# Single and paired mutations in a three-helix minibinder against the Micrococcaceae tail terminator

Target, tail terminator from Micrococcaceae: MSATTDLLEGIARQLHTAGIGVYNPDGVYTPEQVGIVLKVVPASPDRVIVLNVYTPGAADNPDQPLSTTAVQVRTRGRANKPFDTDETLDAVNTLLQGQEQYRYGTVQALAVTRTSSVPLGQDGNKRFEHADNYYVDVELPPTLHRQ

Starting binder, 94 residues: SPNYSDDEAQEILVKLFRKYDSDDLLNLAFILAPIKEKESKGIKFSRRQAAGTLKEIRMYFEKSKEIKDEEDRELAQGVIPIMMDRVEELAESN

All structures and binding changes below are the output of a computational model; none was measured in an experiment.

## Trial 1: Q10H

Think of Q10H, a mutation in helix 1 of the binder, as a predicted upgrade to binding over the starting design, which served as the first template. Q10 had made only slight contact with target residues V118 and P119. H10 packed against P119, and its side chain hydrogen-bonded to that residue's backbone. Elsewhere, binder F17 gained contact with target R74, and binder N27 a hydrogen bond to target Q72. The imidazole ring probably suited P119 because it offers both a flat surface and a polar group. Q10H was carried forward into the template.

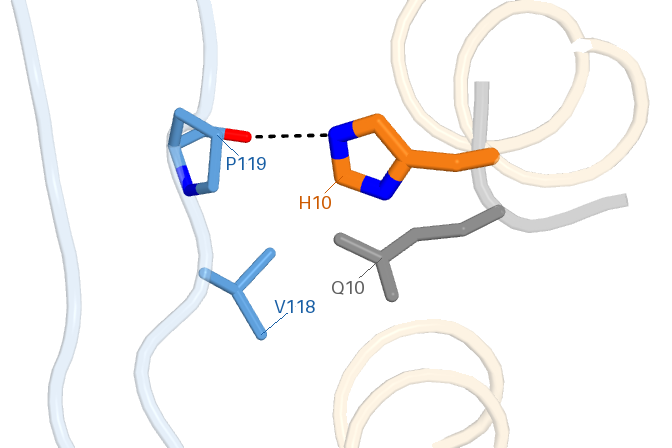
Close-up of Q10H with target residues V118 and P119; the old side chain is gray, the new one orange and the target blue. The close-ups each come from a single predicted structure, whose polar contacts are dashed; the text counts only contacts that most of the models share.

## Trial 2: E56H

Here E56H, in helix 3 of the binder, is examined. Predicted binding to the target was greatly diminished by it. In the template, the E56 side chain hydrogen-bonded to the backbone of target G57. The model could not place H56 reliably, so no replacement contact can be described. The likeliest reason for the drop is the loss of the glutamate's hydrogen bond. The template kept E56.

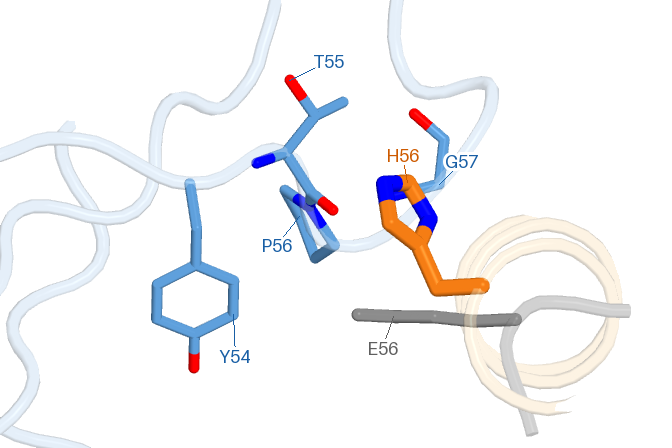
Close-up of E56H with target residues Y54, T55, P56 and G57.

## Trial 3: A29L

Carrying A29L, in helix 2, the binder was predicted to bind far better than the template. A29 had been too small to do more than graze target V118, whereas L29 packed firmly against it. Contacts to target D60 also appeared at a distance from the mutation: a hydrogen bond from binder S46, a salt bridge from R48 and packing by Q49. The simplest inference is that a larger nonpolar side chain covered the nonpolar valine better. L29 joined H10 in the template.

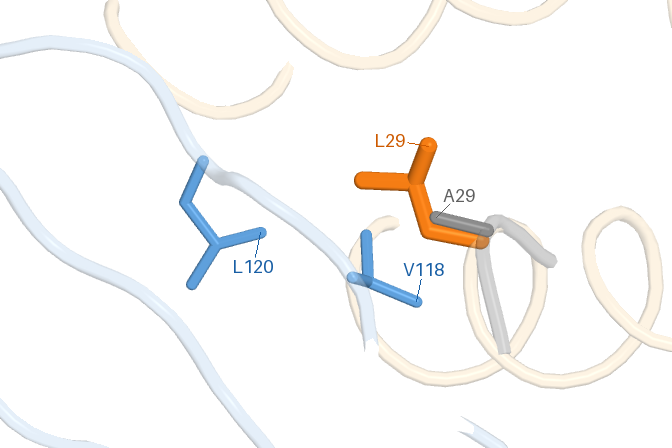
Close-up of A29L with target residues V118 and L120.

## Trial 4: D23L + N27T

In our computational screen, D23L + N27T, both in helix 2, was predicted to weaken binding. D23 had made slight contact with target N52, and L23 packed against it. T27 kept what N27 had, namely packing on target Y54 and a hydrogen bond to Q72. Elsewhere, the binder's R48 lost its packing and salt bridge with target D60, and P34 its contact with S116. One possible reason is that L23 set a nonpolar side chain against a polar asparagine, but the trial does not separate the two mutations. Neither was kept.

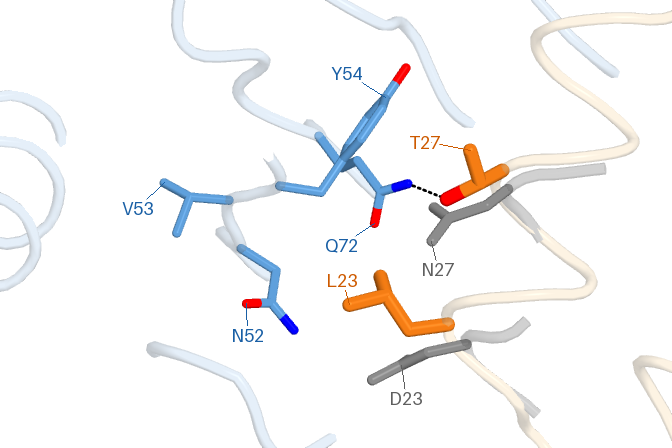
Close-up of D23L and N27T with target residues N52, V53, Y54 and Q72.

## Trial 5: F30A

After F30A, in helix 2, the binder likely binds more loosely, according to the model. F30 had packed on five target residues: Q72, V118, A131, D132 and N133. A30 only brushed Y54, S116, V118 and N133. Binder N27 also lost its hydrogen bond to Q72, and S46 its hydrogen bond to D60. Alanine is probably too small to fill the space the phenylalanine ring had occupied. F30 stayed in the template.

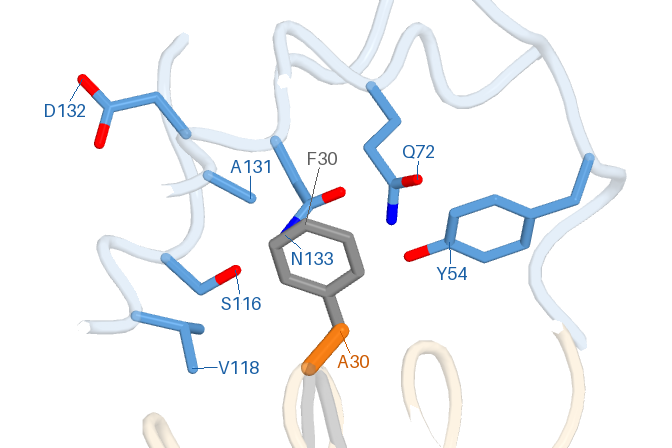
Close-up of F30A with target residues Y54, Q72, S116, V118, A131, D132 and N133.

## Trial 6: F17V

F17V, in helix 1 of the binder, is expected to lower affinity for the target. F17 had packed on target R74 and L120; V17 kept only a light touch on R74. Some contacts were gained elsewhere, including a hydrogen bond from binder D23 to target N52 and packing by L26 on Q72 and A131, yet the predicted result was still worse. Valine's smaller size and lack of an aromatic ring probably left L120 less well covered. The template was unchanged.

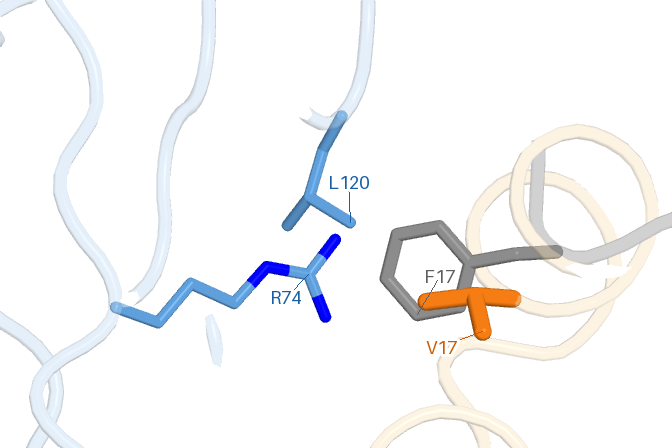
Close-up of F17V with target residues R74 and L120.

## Trial 7: H10W

Think of H10W, which revisits the helix 1 position altered in the first trial, as a large predicted downgrade to binding. H10 had packed on target P119. W10 packed on V118 instead, and binder L29 no longer packed on that valine. Binder P34 lost its contact with S116, and S46 its hydrogen bond to D60. The bulky indole may have taken the surface that L29 had been using. H10 was retained.

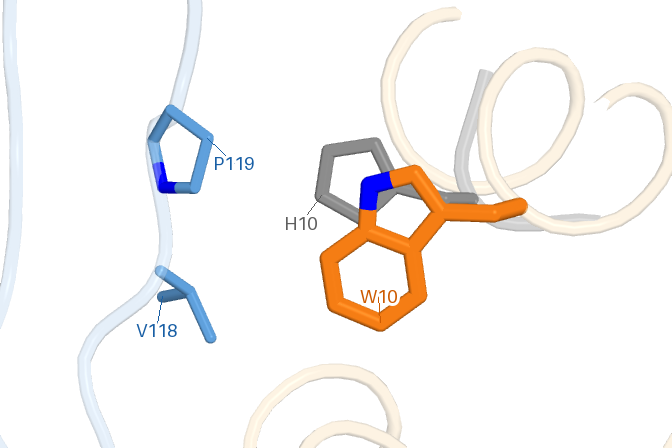
Close-up of H10W with target residues V118 and P119.

## Trial 8: D21I

Here D21I is examined, in the loop between helices 1 and 2 of the binder. Predicted binding to the target was diminished by it. D21 had formed a salt bridge with target R74, while I21 made no lasting contact with the target. Binder R18 gained contacts with G121 and E129, but R48 lost its packing and salt bridge with D60. An uncharged isoleucine cannot pair with arginine, which probably accounts for at least part of the decline. D21 stayed.

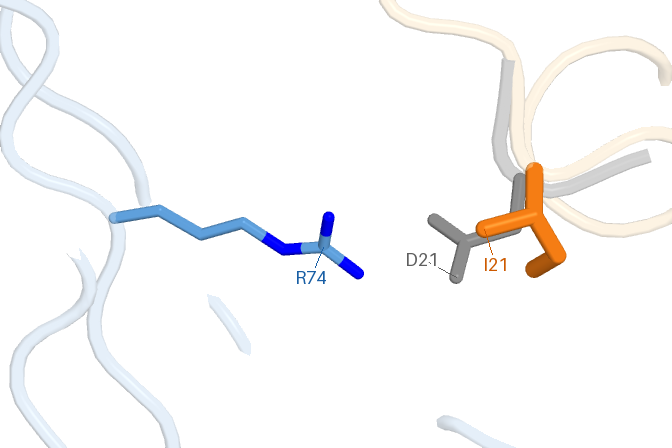
Close-up of D21I with target residue R74.

## Trial 9: F30D

Carrying F30D, the binder was predicted to bind far worse than the template. F30 had packed on target Q72, V118, A131, D132 and N133. D30 hydrogen-bonded to Q72 and N133 and packed on N133, but its contacts with V118 and A131 were gone. The new hydrogen bonds evidently did not compensate in the model. A likely reason is that a small, charged side chain is a poor partner for the nonpolar part of this site. F30 remained in place.

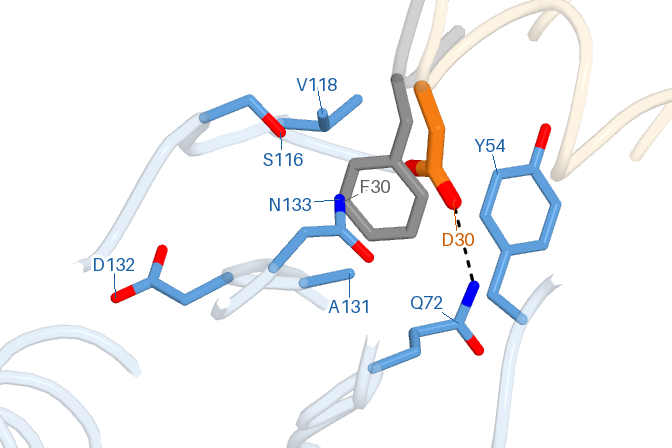
Close-up of F30D with target residues Y54, Q72, S116, V118, A131, D132 and N133.

## Trial 10: F30Y

In our computational screen, F30Y was predicted to weaken binding greatly. Y30 kept the aromatic ring and most of the packing of F30, on target Q72, V118, A131 and N133, but not the contact with D132. Binder P34 also lost its contact with S116. These modest changes do not explain so large a drop. The hydroxyl group that tyrosine adds may be poorly tolerated here, though the contacts alone cannot show it. The template kept F30.

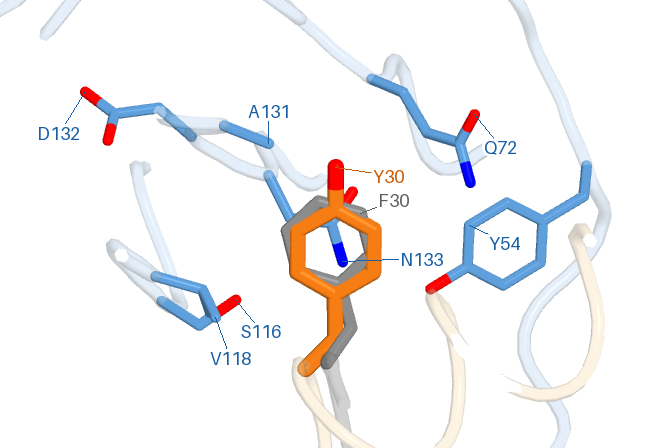
Close-up of F30Y with target residues Y54, Q72, S116, V118, A131, D132 and N133.

## Trial 11: P34Q + R48K

After P34Q + R48K, in helices 2 and 3 of the binder, it likely binds tighter, according to the model. P34 had packed on target S116, while Q34 hydrogen-bonded to Y135. R48 had packed on D60 and P62 and formed a salt bridge with D60; K48 kept only the packing on D60. Binder D23 gained a hydrogen bond to target N52. The polar contact made by Q34 may have helped, but the two mutations were not tested apart. Both entered the template.

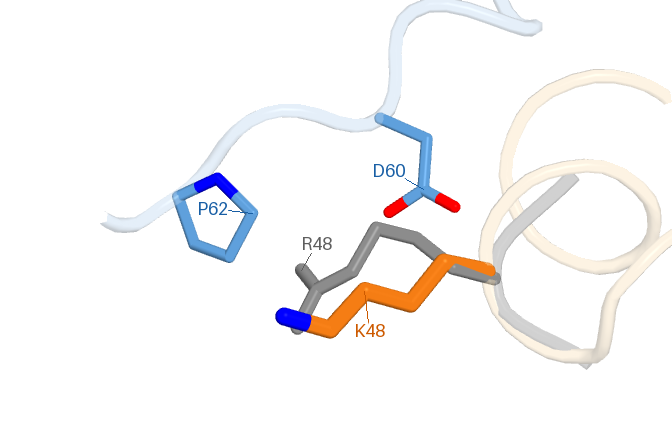
Close-up of R48K with target residues D60 and P62.

## Trial 12: Q34F + T53I

Q34F + T53I, in helices 2 and 3, is expected to lower affinity for the target. Q34 had hydrogen-bonded to target Y135, whereas F34 packed on T115. T53 had lightly touched G57 and A58, and I53 touched only G57. The hydrogen bond from binder D23 to target N52 also disappeared. Phenylalanine's side chain cannot hydrogen-bond as glutamine's does, a plausible cause, although the share of T53I is unknown. Neither mutation was adopted.

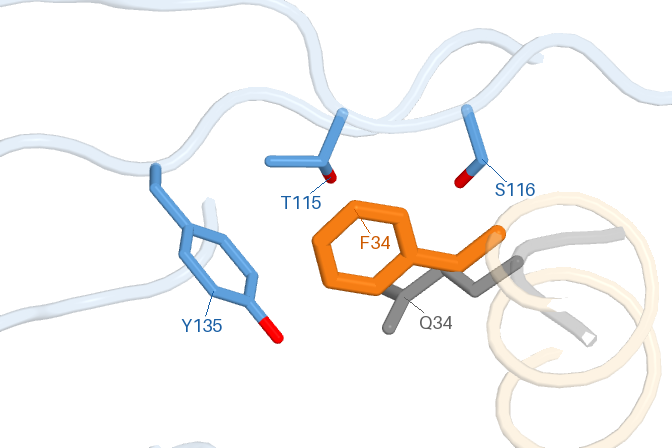
Close-up of Q34F with target residues T115, S116 and Y135.

## Trial 13: L26I

Think of L26I, in helix 2 of the binder, as a neutral mutation for predicted binding. L26 had packed on target Q72 and L120, and I26 packed on the same two residues. Leucine and isoleucine are equally large and equally nonpolar, which fits the unchanged result. With nothing gained, the template kept L26.

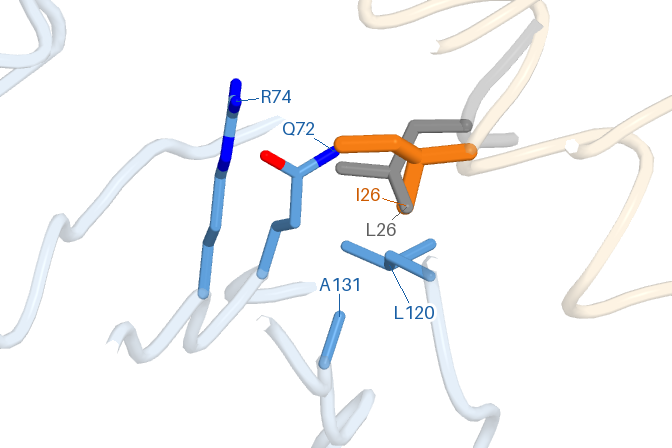
Close-up of L26I with target residues Q72, R74, L120 and A131.

## Trial 14: L29I

Here L29I is examined, at the helix 2 position that had earlier been alanine. Predicted binding to the target was diminished by it. L29 had packed on target V118; I29 packed on both V118 and L120. The only listed loss was the hydrogen bond from binder D23 to target N52. Since size and polarity barely differ, the different branching of isoleucine may matter, but the contacts do not settle the question. L29 stayed.

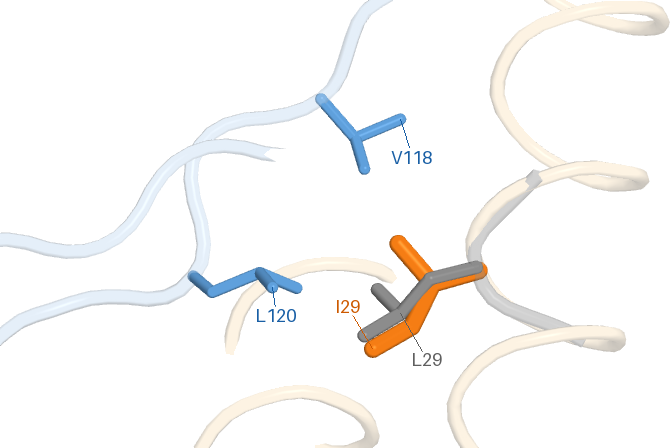
Close-up of L29I with target residues V118 and L120.

## Trial 15: L26F

Carrying L26F, the binder was predicted to bind far worse than the template. L26 had packed on target Q72 and L120, and F26 packed on both as well as on R74 and A131. Binder H10 and R18 also gained contacts, while D23 lost its hydrogen bond to N52. More contact thus came with a much poorer prediction. The larger aromatic ring may crowd this position, though the contacts do not show this directly. L26 was retained.

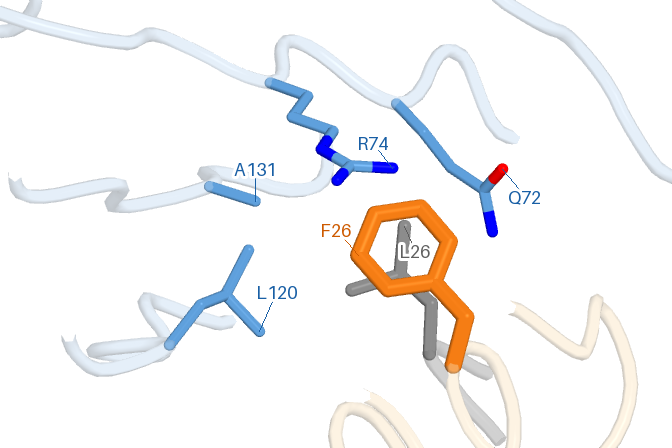
Close-up of L26F with target residues Q72, R74, L120 and A131.

## Trial 16: G52V

In our computational screen, G52V, in helix 3, was predicted to weaken binding greatly. G52 had lightly touched target G57 and A58, and V52 packed on G57. At the same time, binder E56 lost its hydrogen bond to the backbone of G57, and D23 lost its own to N52. The added bulk probably disturbed a close approach between helix 3 and the target. The template kept G52.

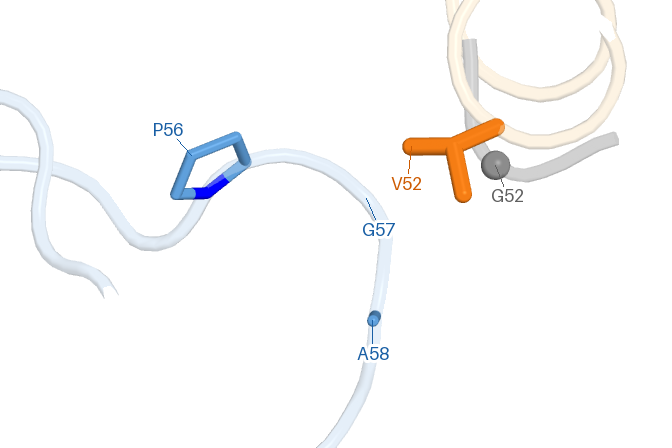
Close-up of G52V with target residues P56, G57 and A58.

## Trial 17: K48L + E56T

After K48L + E56T, both in helix 3, the binder likely binds much more loosely, according to the model. K48 had packed on target D60, while L48 packed on P62. E56 had hydrogen-bonded to the backbone of G57, and T56 only grazed that residue. Losing the E56 hydrogen bond is a plausible cause, in line with E56H, but replacing a charged lysine near D60 may also have contributed. Neither mutation was kept.

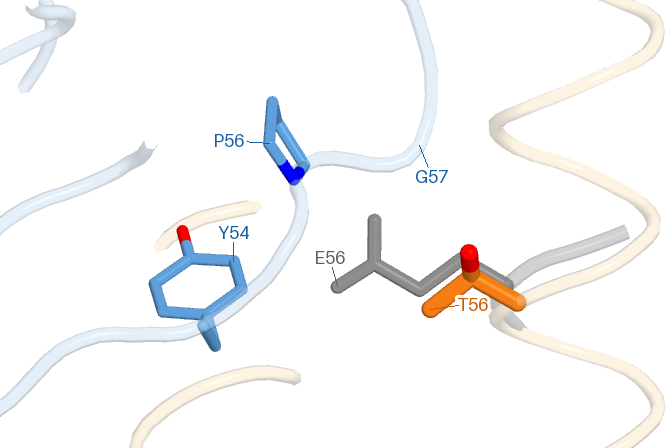
Close-up of E56T with target residues Y54, P56 and G57.

## Final design

The overall best design was the template from trial 11, carrying Q10H, A29L, P34Q and R48K. It was predicted to bind far better than the starting design.

Final binder: SPNYSDDEAHEILVKLFRKYDSDDLLNLLFILAQIKEKESKGIKFSRKQAAGTLKEIRMYFEKSKEIKDEEDRELAQGVIPIMMDRVEELAESN

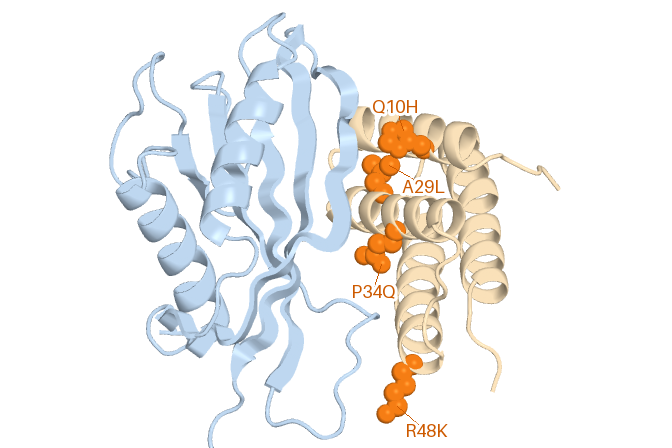
The whole final complex, with the target pale blue, the binder pale orange and the side chains that differ from the start shown as orange spheres.

## What this target wants from a binder

The predictions favor a nonpolar core on helices 1 and 2 of the binder. Position 30 calls for phenylalanine against target Q72, V118, A131, D132 and N133; alanine, aspartate and tyrosine all fared worse. Position 17 also favors phenylalanine over valine, next to R74 and L120. Position 29 favors leucine over alanine or isoleucine beside V118, and position 26 accepts leucine or isoleucine but not phenylalanine. At position 10, histidine suits P119 better than glutamine or tryptophan.

Around this core, the predictions favor well-placed polar groups: an aspartate at position 21 to pair with R74, and a glutamate at position 56 to reach the backbone of G57. Position 52 should stay glycine rather than valine. Glutamine at 34 and lysine at 48 did well together, but their separate merits remain untested, as do those of D23L and N27T.

What to avoid is extra bulk at positions 10, 26 and 52, and charge or an added hydroxyl at position 30. A longer list of contacts is no guarantee either, as L26F showed.